Substitutions in a minibinder against aminoalkylphosphonate N-acetyltransferase

The starting design was an 86-residue helical minibinder that laid its third and fourth helices against a mostly helical patch of aminoalkylphosphonate N-acetyltransferase from Cytophagales. All structures and binding changes described here are computational predictions, not observations.

Target sequence: MRELDLSIRPATDKDADILYTMICGLENKVMDRMNFDFVFLRNIRNDAIRYYIAEYGQQPVGMGSCHIQALLHHAALVGEIQEMYVEEAFRSKAIGKMLMGYLVDFAKSKGAIQLEVTSRNYRESAHRFYQREGFEKSHVKLVRYF

Starting binder sequence: SEDERVRSYVSEEELRRVARAGAERFLEIHAREGKYVELSLDDISEELYQFIRLYLKIALKEGVKDMKKALREAVASFISIAKKFQ

This is the structural model for those sequences.
């Protein structure tokens, strides 16, 4: 497998199909396509939200996202990684670290004072990755379903 | 291209016109209900234009033959979904 063509690029509104496929893979389910398209098209035009796509050659192999939010309890801008996905066959290639670099740079460029991520309890390898990337396990997320 | 196939049934001019009219209708509905909408008419029109393009692309793949009906359905779907996300 050649390494010459590994790259990261921002997503555009032309990437709905690519991202739909990846998000369905990330969540291991078939997402409602019309709702997905609506949310994606709203978010891709929002200057406070960024999606990055990792490509090997011209093949999409991963993605990551960051949302910037002004929060009262910080009196500041905070970045939140909402999605982080790398195709299983490509996980040994440090693509996650490359995506993280772009996401950190985006958050800093927007003036965020910190970057946060939430990951499900059972995703131990993801937790280890984030800690290696400098994230601190200082919070617990509690969810109530309706 | 898939965009080119959609345009063989519905012109770019018509797509843009329908998107703007749909965005105006969306804003009119919200104004009548006293609801605030953060996005501008231009932003909603662009979102709806892109939504219609994707909707029609999928409709063509599924063998839908009445593109004018599909266009109306795309606009109605957008308005319905957008209200859920308000």
């Amino acid at each position: 497998m050649r390494e010459l063509d590994l790259s990261i690029r921002p997503a555009t509104d032309k990437d709905a199909d690519i991202l739909y496929t990846m998000i369905c893979g990330l969540e291991n389910k078939v997402m409602d396509r019309m709702n997905f398209d609506f949310v994606f098209l709203r978010n891709i035009r929002n200057d406070a939200i960024r999606y990055y796509i990792a490509e090997y050659g011209q093949q999409p192999v991963g993605m990551g996202s960051c949302h910037i939010q002004a929060l009262l309890h910080h009196a500041a801008l905070v970045g939140e990684i909402q999605e982080m996905y790398v195709e299983e066959a490509f996980r040994s290639k440090a693509i996650g670290k490359m995506l993280m670099g772009y996401l950190v740079d985006f958050a800093k460029s927007k003036g965020a004072i910190q970057l946060e991520v939430t990951s499900r309890n059972y995703r131990e390898s993801a937790h280890r990755f984030y800690q290696r990337e400098g994230f601190e396990k200082s919070h617990v997320k509690l969810v109530r379903y309706f | 291209s898939e965009d080119e196939r959609v345009r063989s049934y519905v012109s770019e001019e018509e797509l843009r016109r329908v998107a703007r009219a749909g965005a105006e209708r969306f804003l009119e509905i919200h104004a009548r209900e006293g609801k605030y909408v953060e996005l501008s008419l231009d932003d909603i029109s662009e979102e709806l234009y892109q939504f219609i393009r994707l909707y029609l692309k999928i409709a063509l793949k599924e063998g839908v033959k009445d593109m004018k009906k599909a266009l109306r359905e795309a606009v109605a779907s957008f308005i319905s979904i957008a209200k859920k996300f308000q």

At the centre of the interface, binder F51, F78, I81, A82 and F85 gathered around target F38, while binder Q50, L54, Y55 and I58 extended the contact along helix 3. Binder D43, E47 and K57 formed salt bridges with target R45, R42 and D17, respectively. Each step was made on, and compared with, the best design up to that point, called the parent.

Step 1. L54->G and I58->K were made together in helix 3, where L54 had rested on target A16 and D37, and I58 on target R33. The pair was expected to hurt binding severely, and the variant could not be placed reliably on the target. Glycine removes a packing surface and weakens helices, while lysine would bring a positive charge near R33, so either could have been responsible.

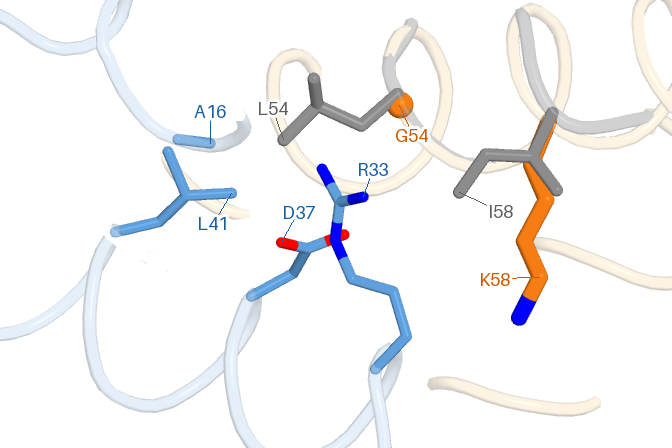
L54->G and I58->K overlaid on the parent's pose, with old side chains in gray, new ones in orange, and target A16, R33, D37 and L41 in blue. Throughout, dashed lines are the polar contacts of just the one model drawn; the discussion ignores those that don't recur across predictions.

Step 2. D43->S replaced the helix 3 partner of target R45, and F85->I replaced a helix 4 ring that lay on target F38 and V39. Together they were expected to hurt badly. No dependable complex emerged. The loss of a charge and the loss of an aromatic surface were both plausible causes, and their effects could not be separated.

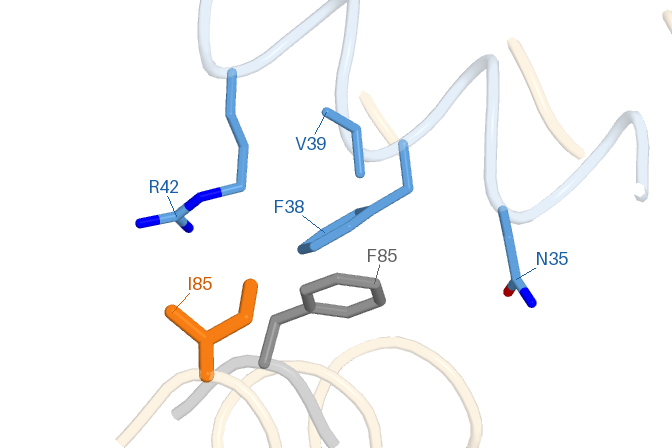
F85->I with target N35, F38, V39 and R42.

Step 3. E47->D shortened a helix 3 side chain that both lay against target R42 and paired with its charge. This was expected to hurt. D47 formed a salt bridge with target R45 instead, and binder Q50 stopped packing against target D13. The charge was unchanged, so glutamate's extra methylene probably supplied the reach needed to lie along R42.

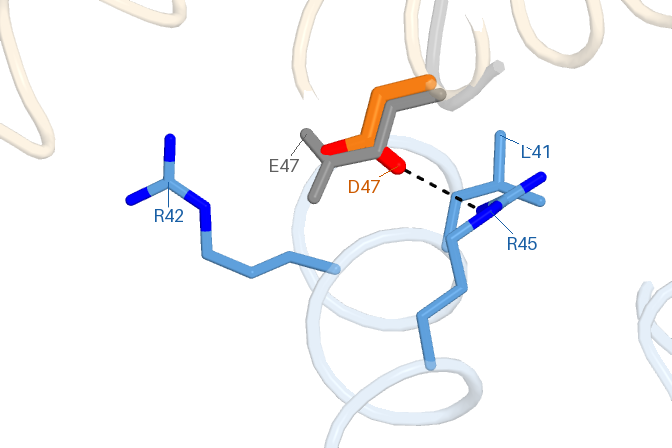
E47->D with target L41, R42 and R45.

Step 4. D43->Y put an aromatic ring in place of the acid that bridged to target R45 from the early part of helix 3. It was expected to hurt greatly. The binding mode became uncertain, leaving no contacts to interpret, but a bulky, uncharged ring may have fitted poorly at this polar edge.

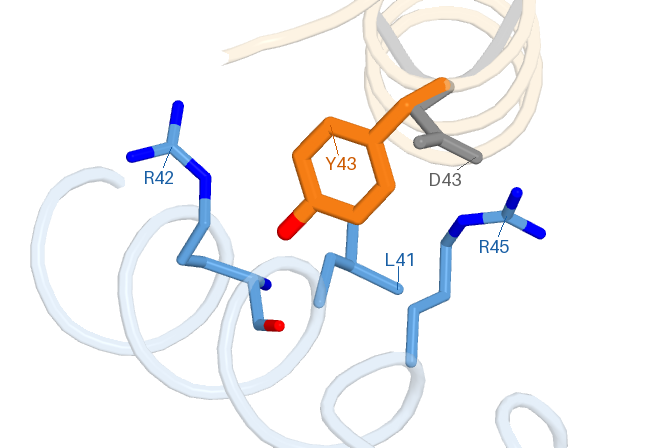
D43->Y overlaid on the parent's pose, with target L41, R42 and R45.

Step 5. F78->I changed a helix 4 residue whose ring met target F38. Although the position stayed hydrophobic, the substitution was expected to hurt severely. No trustworthy pose was obtained. Isoleucine is shorter and branches close to the backbone, so it probably could not fill the space that the ring had occupied beside F38.

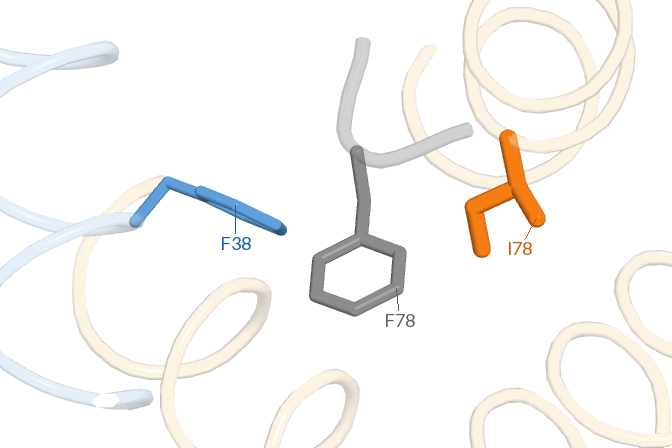
F78->I overlaid on the parent's pose, with target F38.

Step 6. Q50->Y replaced a helix 3 glutamine that touched target D13 and L41 and made a hydrogen bond to D13. Predicted binding was essentially unchanged, and the parent was retained. Y50 lacked the hydrogen bond but kept both packing contacts and also reached target R45. The added surface may have roughly offset the cost of accommodating a large ring.

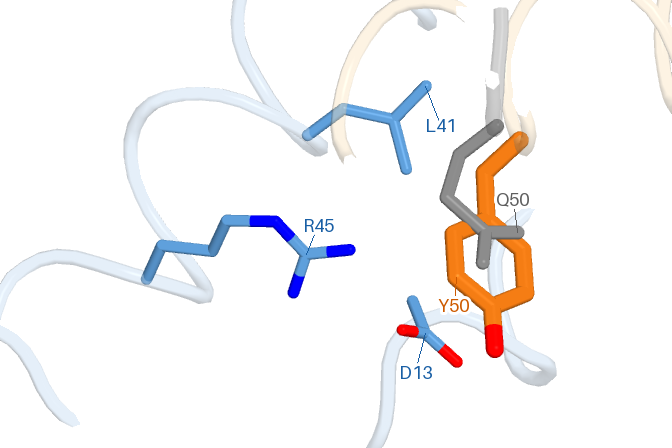
Q50->Y with target D13, L41 and R45.

Step 7. Q50->L exchanged the same glutamine, beside target D13 and L41, for an aliphatic side chain. This was expected to help, and the variant became the parent. L50 packed against both residues without the hydrogen bond, and binder E46 no longer sat close to the like charge of target D13. A compact nonpolar side chain probably suited L41 better than glutamine or tyrosine did, and reduced repulsion may have contributed.

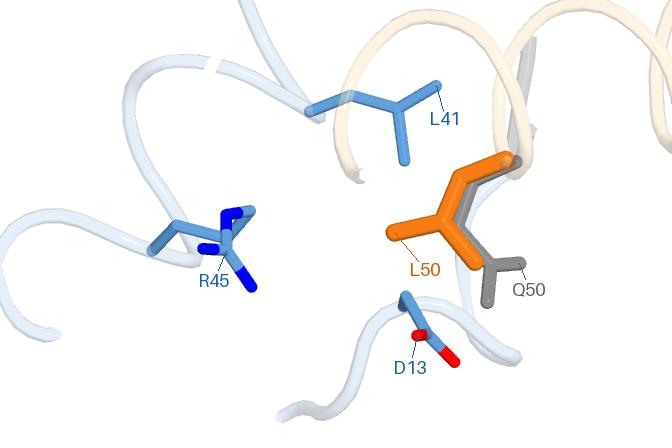
Q50->L with target D13, L41 and R45.

Step 8. E47->D was made on the parent carrying L50, again shortening the partner of target R42. It was expected to hurt in this background too. D47 now bridged to both R42 and R45 of the target, and binder D43 gained a backbone hydrogen bond with R45, but position 47 no longer packed against R42. The additional polar contacts apparently did not make up for that close fit.

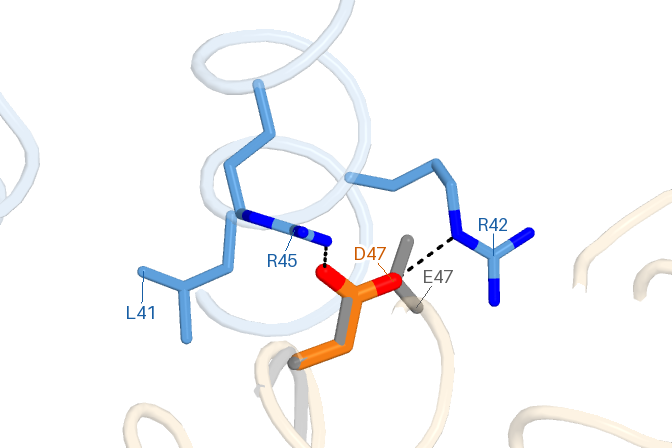
E47->D beside target L41, R42 and R45.

Step 9. E47->Y replaced the same glutamate, with its packing and salt bridge to target R42, by a neutral ring. The substitution was expected to hurt substantially. Y47 lay against target R45, and binder L39, in a loop, lost its contact with R42, although binder F85 gained a backbone hydrogen bond to that arginine. Giving up both charge pairing and packing at R42 would explain why tyrosine fared worse than aspartate.

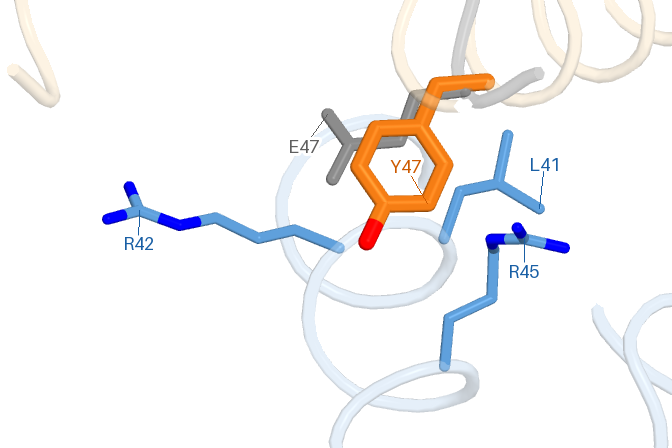
E47->Y with target L41, R42 and R45.

Step 10. F51->V reduced the size of a helix 3 residue that contacted target M34, D37, F38 and L41. This was expected to hurt badly, and no reliable arrangement of the two proteins was found. Valine could hardly span the same surface, and it probably left a cavity in the middle of the interface.

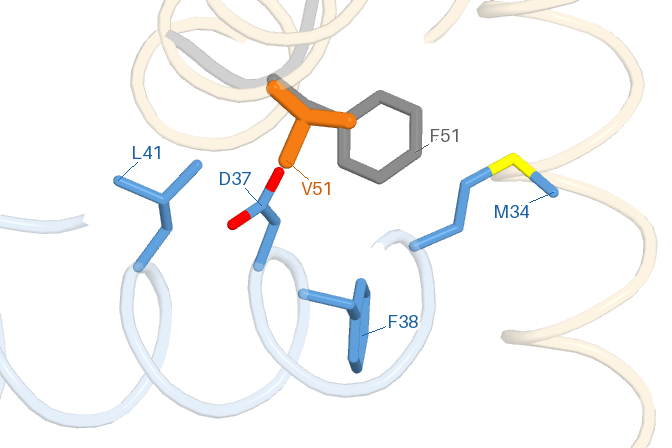
F51->V overlaid on the parent's pose, with target M34, D37, F38 and L41.

Step 11. D43->E lengthened the acid paired with target R45, while L54->P replaced a leucine that in this parent touched target A16, D37 and L41. The combination was expected to hurt severely and gave no well-defined complex. Proline was the likelier cause, since it breaks backbone hydrogen bonding within a helix, although this step alone could not establish that.

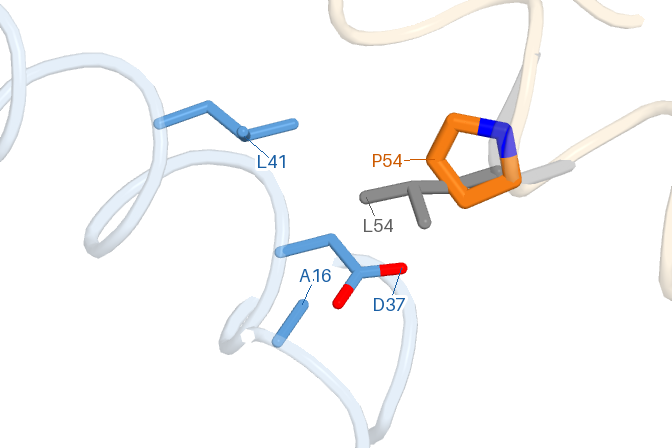
L54->P with target A16, D37 and L41.

Step 12. F78->Y added a hydroxyl to the helix 4 ring lying against target F38. It was expected to help and was carried forward with L50. Y78 kept the contact with F38 and gained no new partner, so the contacts did not explain the improvement. Taken with the isoleucine variant, the result suggested that this position preferred an aromatic ring and had room for a polar tip.

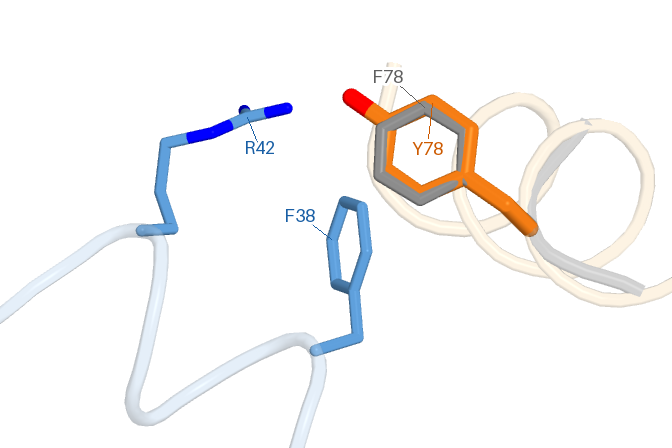
F78->Y with target F38 and R42.

Step 13. F26->Y made the same chemical change in helix 2, at a residue with no consistent target contact. It was expected to make little difference and was not kept. Y26 only grazed target R42, and it probably lay too far toward the periphery for its hydroxyl to matter.

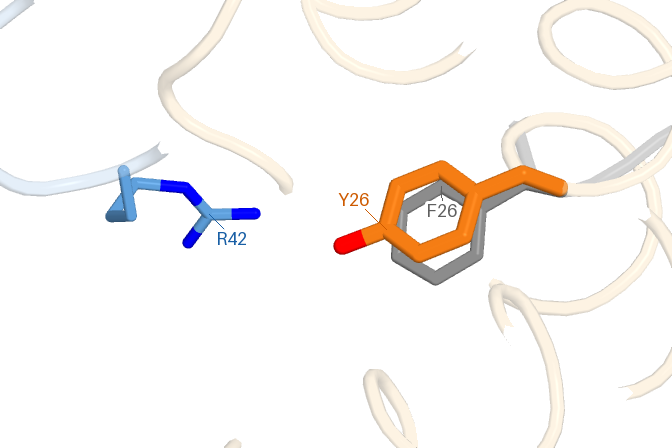
F26->Y with target R42.

Step 14. I58->H changed the helix 3 residue resting on target R33, and Y78->Q changed the helix 4 ring on target F38. The pair was expected to hurt. H58 made hydrogen bonds to target D17 and R33, Q78 still touched F38, and binder D3 gained a salt bridge with target K14. Binder K57 was no longer near the like charge of R33, but binder L54 lost contact with target L41. Poorer nonpolar packing may have outweighed the polar gains, though neither substitution was tested alone.

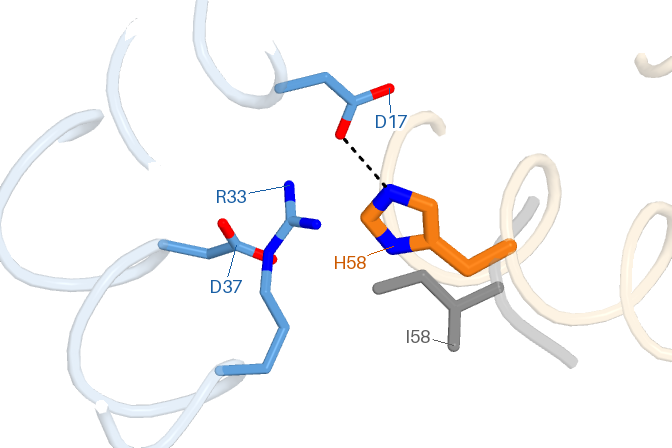
I58->H with target D17, R33 and D37.

Step 15. I44->L and K61->R were made toward opposite ends of helix 3. I44 had no persistent target contact, and K61 only brushed target D17. Together they were expected to help, and both entered the parent. L44 likewise made no lasting contact, whereas R61 formed a salt bridge with D17. R61 also lay near the like charge of target R33, while binder K57 no longer did. The new bridge was a plausible source of the gain, but an effect of leucine on the binder's own helix could not be excluded.

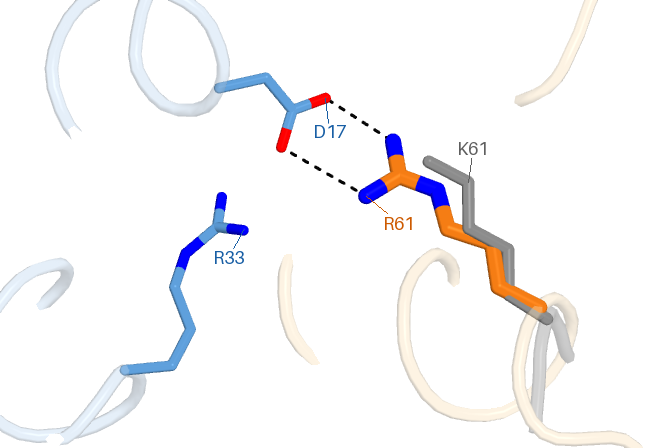
K61->R with target D17 and R33.

Step 16. D43->E, now on its own, added a methylene to the acid bridging to target R45. It was expected neither to help nor to hurt appreciably, so D43 stayed. E43 made only marginal contact with R45, which suggested that the bridge itself contributed little. By inference, tyrosine in step 4 had done more than break this bridge, and proline had caused most of the damage in step 11.

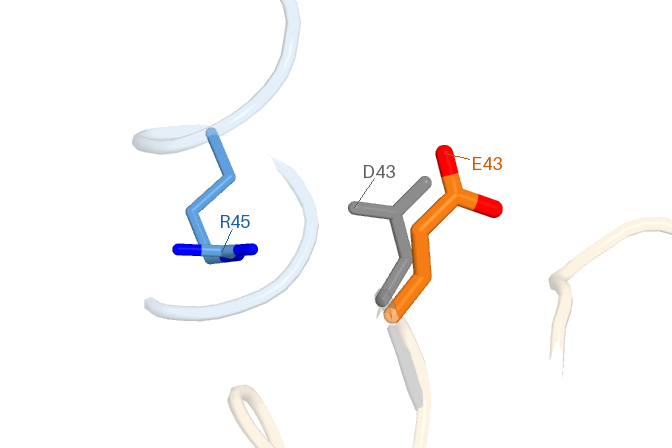
D43->E with target R45.

Step 17. F51->E placed an acid where the ring had contacted target M34, D37, F38 and L41. This was expected to hurt greatly. Of those contacts, E51 retained only L41. A carboxylate was probably costly to bury among nonpolar residues and next to the negative charge of D37, and, like valine, it lacked the ring's broad surface.

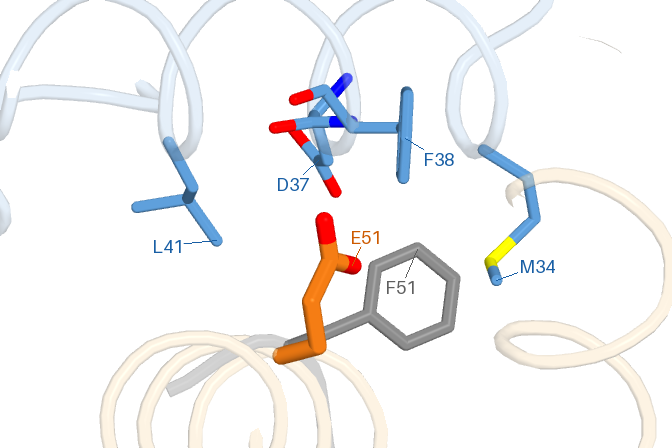
F51->E with target M34, D37, F38 and L41.

Step 18. I81->F enlarged a helix 4 residue that sat against target M34 and F38. The change was expected to hurt, and the parent was retained. F81 kept both contacts and added target N35, so lost contacts were not the explanation. The ring may have crowded a space that isoleucine already filled well.

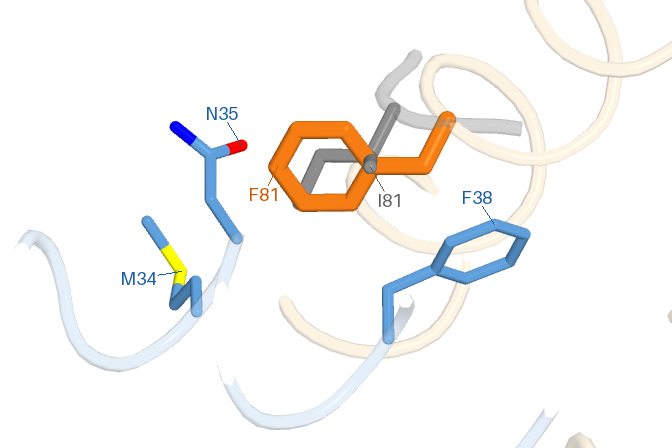
I81->F with target M34, N35 and F38.

The best design overall was the variant from step 15, which carried I44->L, Q50->L, K61->R and F78->Y. It was predicted to bind far better than the starting design, and its interface was modelled with confidence.

Final binder sequence: SEDERVRSYVSEEELRRVARAGAERFLEIHAREGKYVELSLDDLSEELYLFIRLYLKIALREGVKDMKKALREAVASYISIAKKFQ

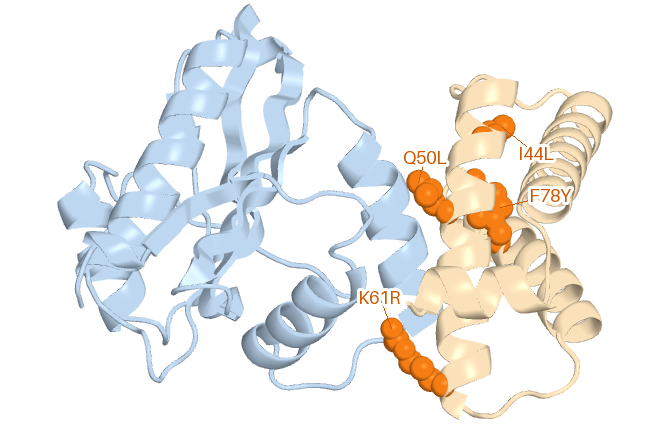
The whole final complex, with the target in pale blue, the binder in pale orange, and side chains that differ from the start as orange spheres.

The predictions favored a binder that covered target M34, F38 and L41 with closely fitted, largely nonpolar side chains. Binder position 51 did best with phenylalanine, position 78 with an aromatic ring, preferably tyrosine, and position 81 with isoleucine in preference to a larger ring. Leucine was the best residue tried at position 50, beside target L41. Binder L54, I58 and F85 extended this surface and appeared worth keeping, although they were only ever changed alongside another residue.

Around that centre, the predictions favored complementary charges with sufficient reach. Glutamate at binder position 47 both paired with and packed against target R42. Arginine at position 61 reached target D17, though its benefit was seen only together with L44, and position 43, near target R45, accepted either acid. The predictions argued against a small or charged residue at 51, isoleucine at 78, tyrosine in place of the acids at 43 and 47, and probably glycine or proline within helix 3. Extra hydrogen bonds and salt bridges did not improve predicted binding in the variants that gave up existing packing.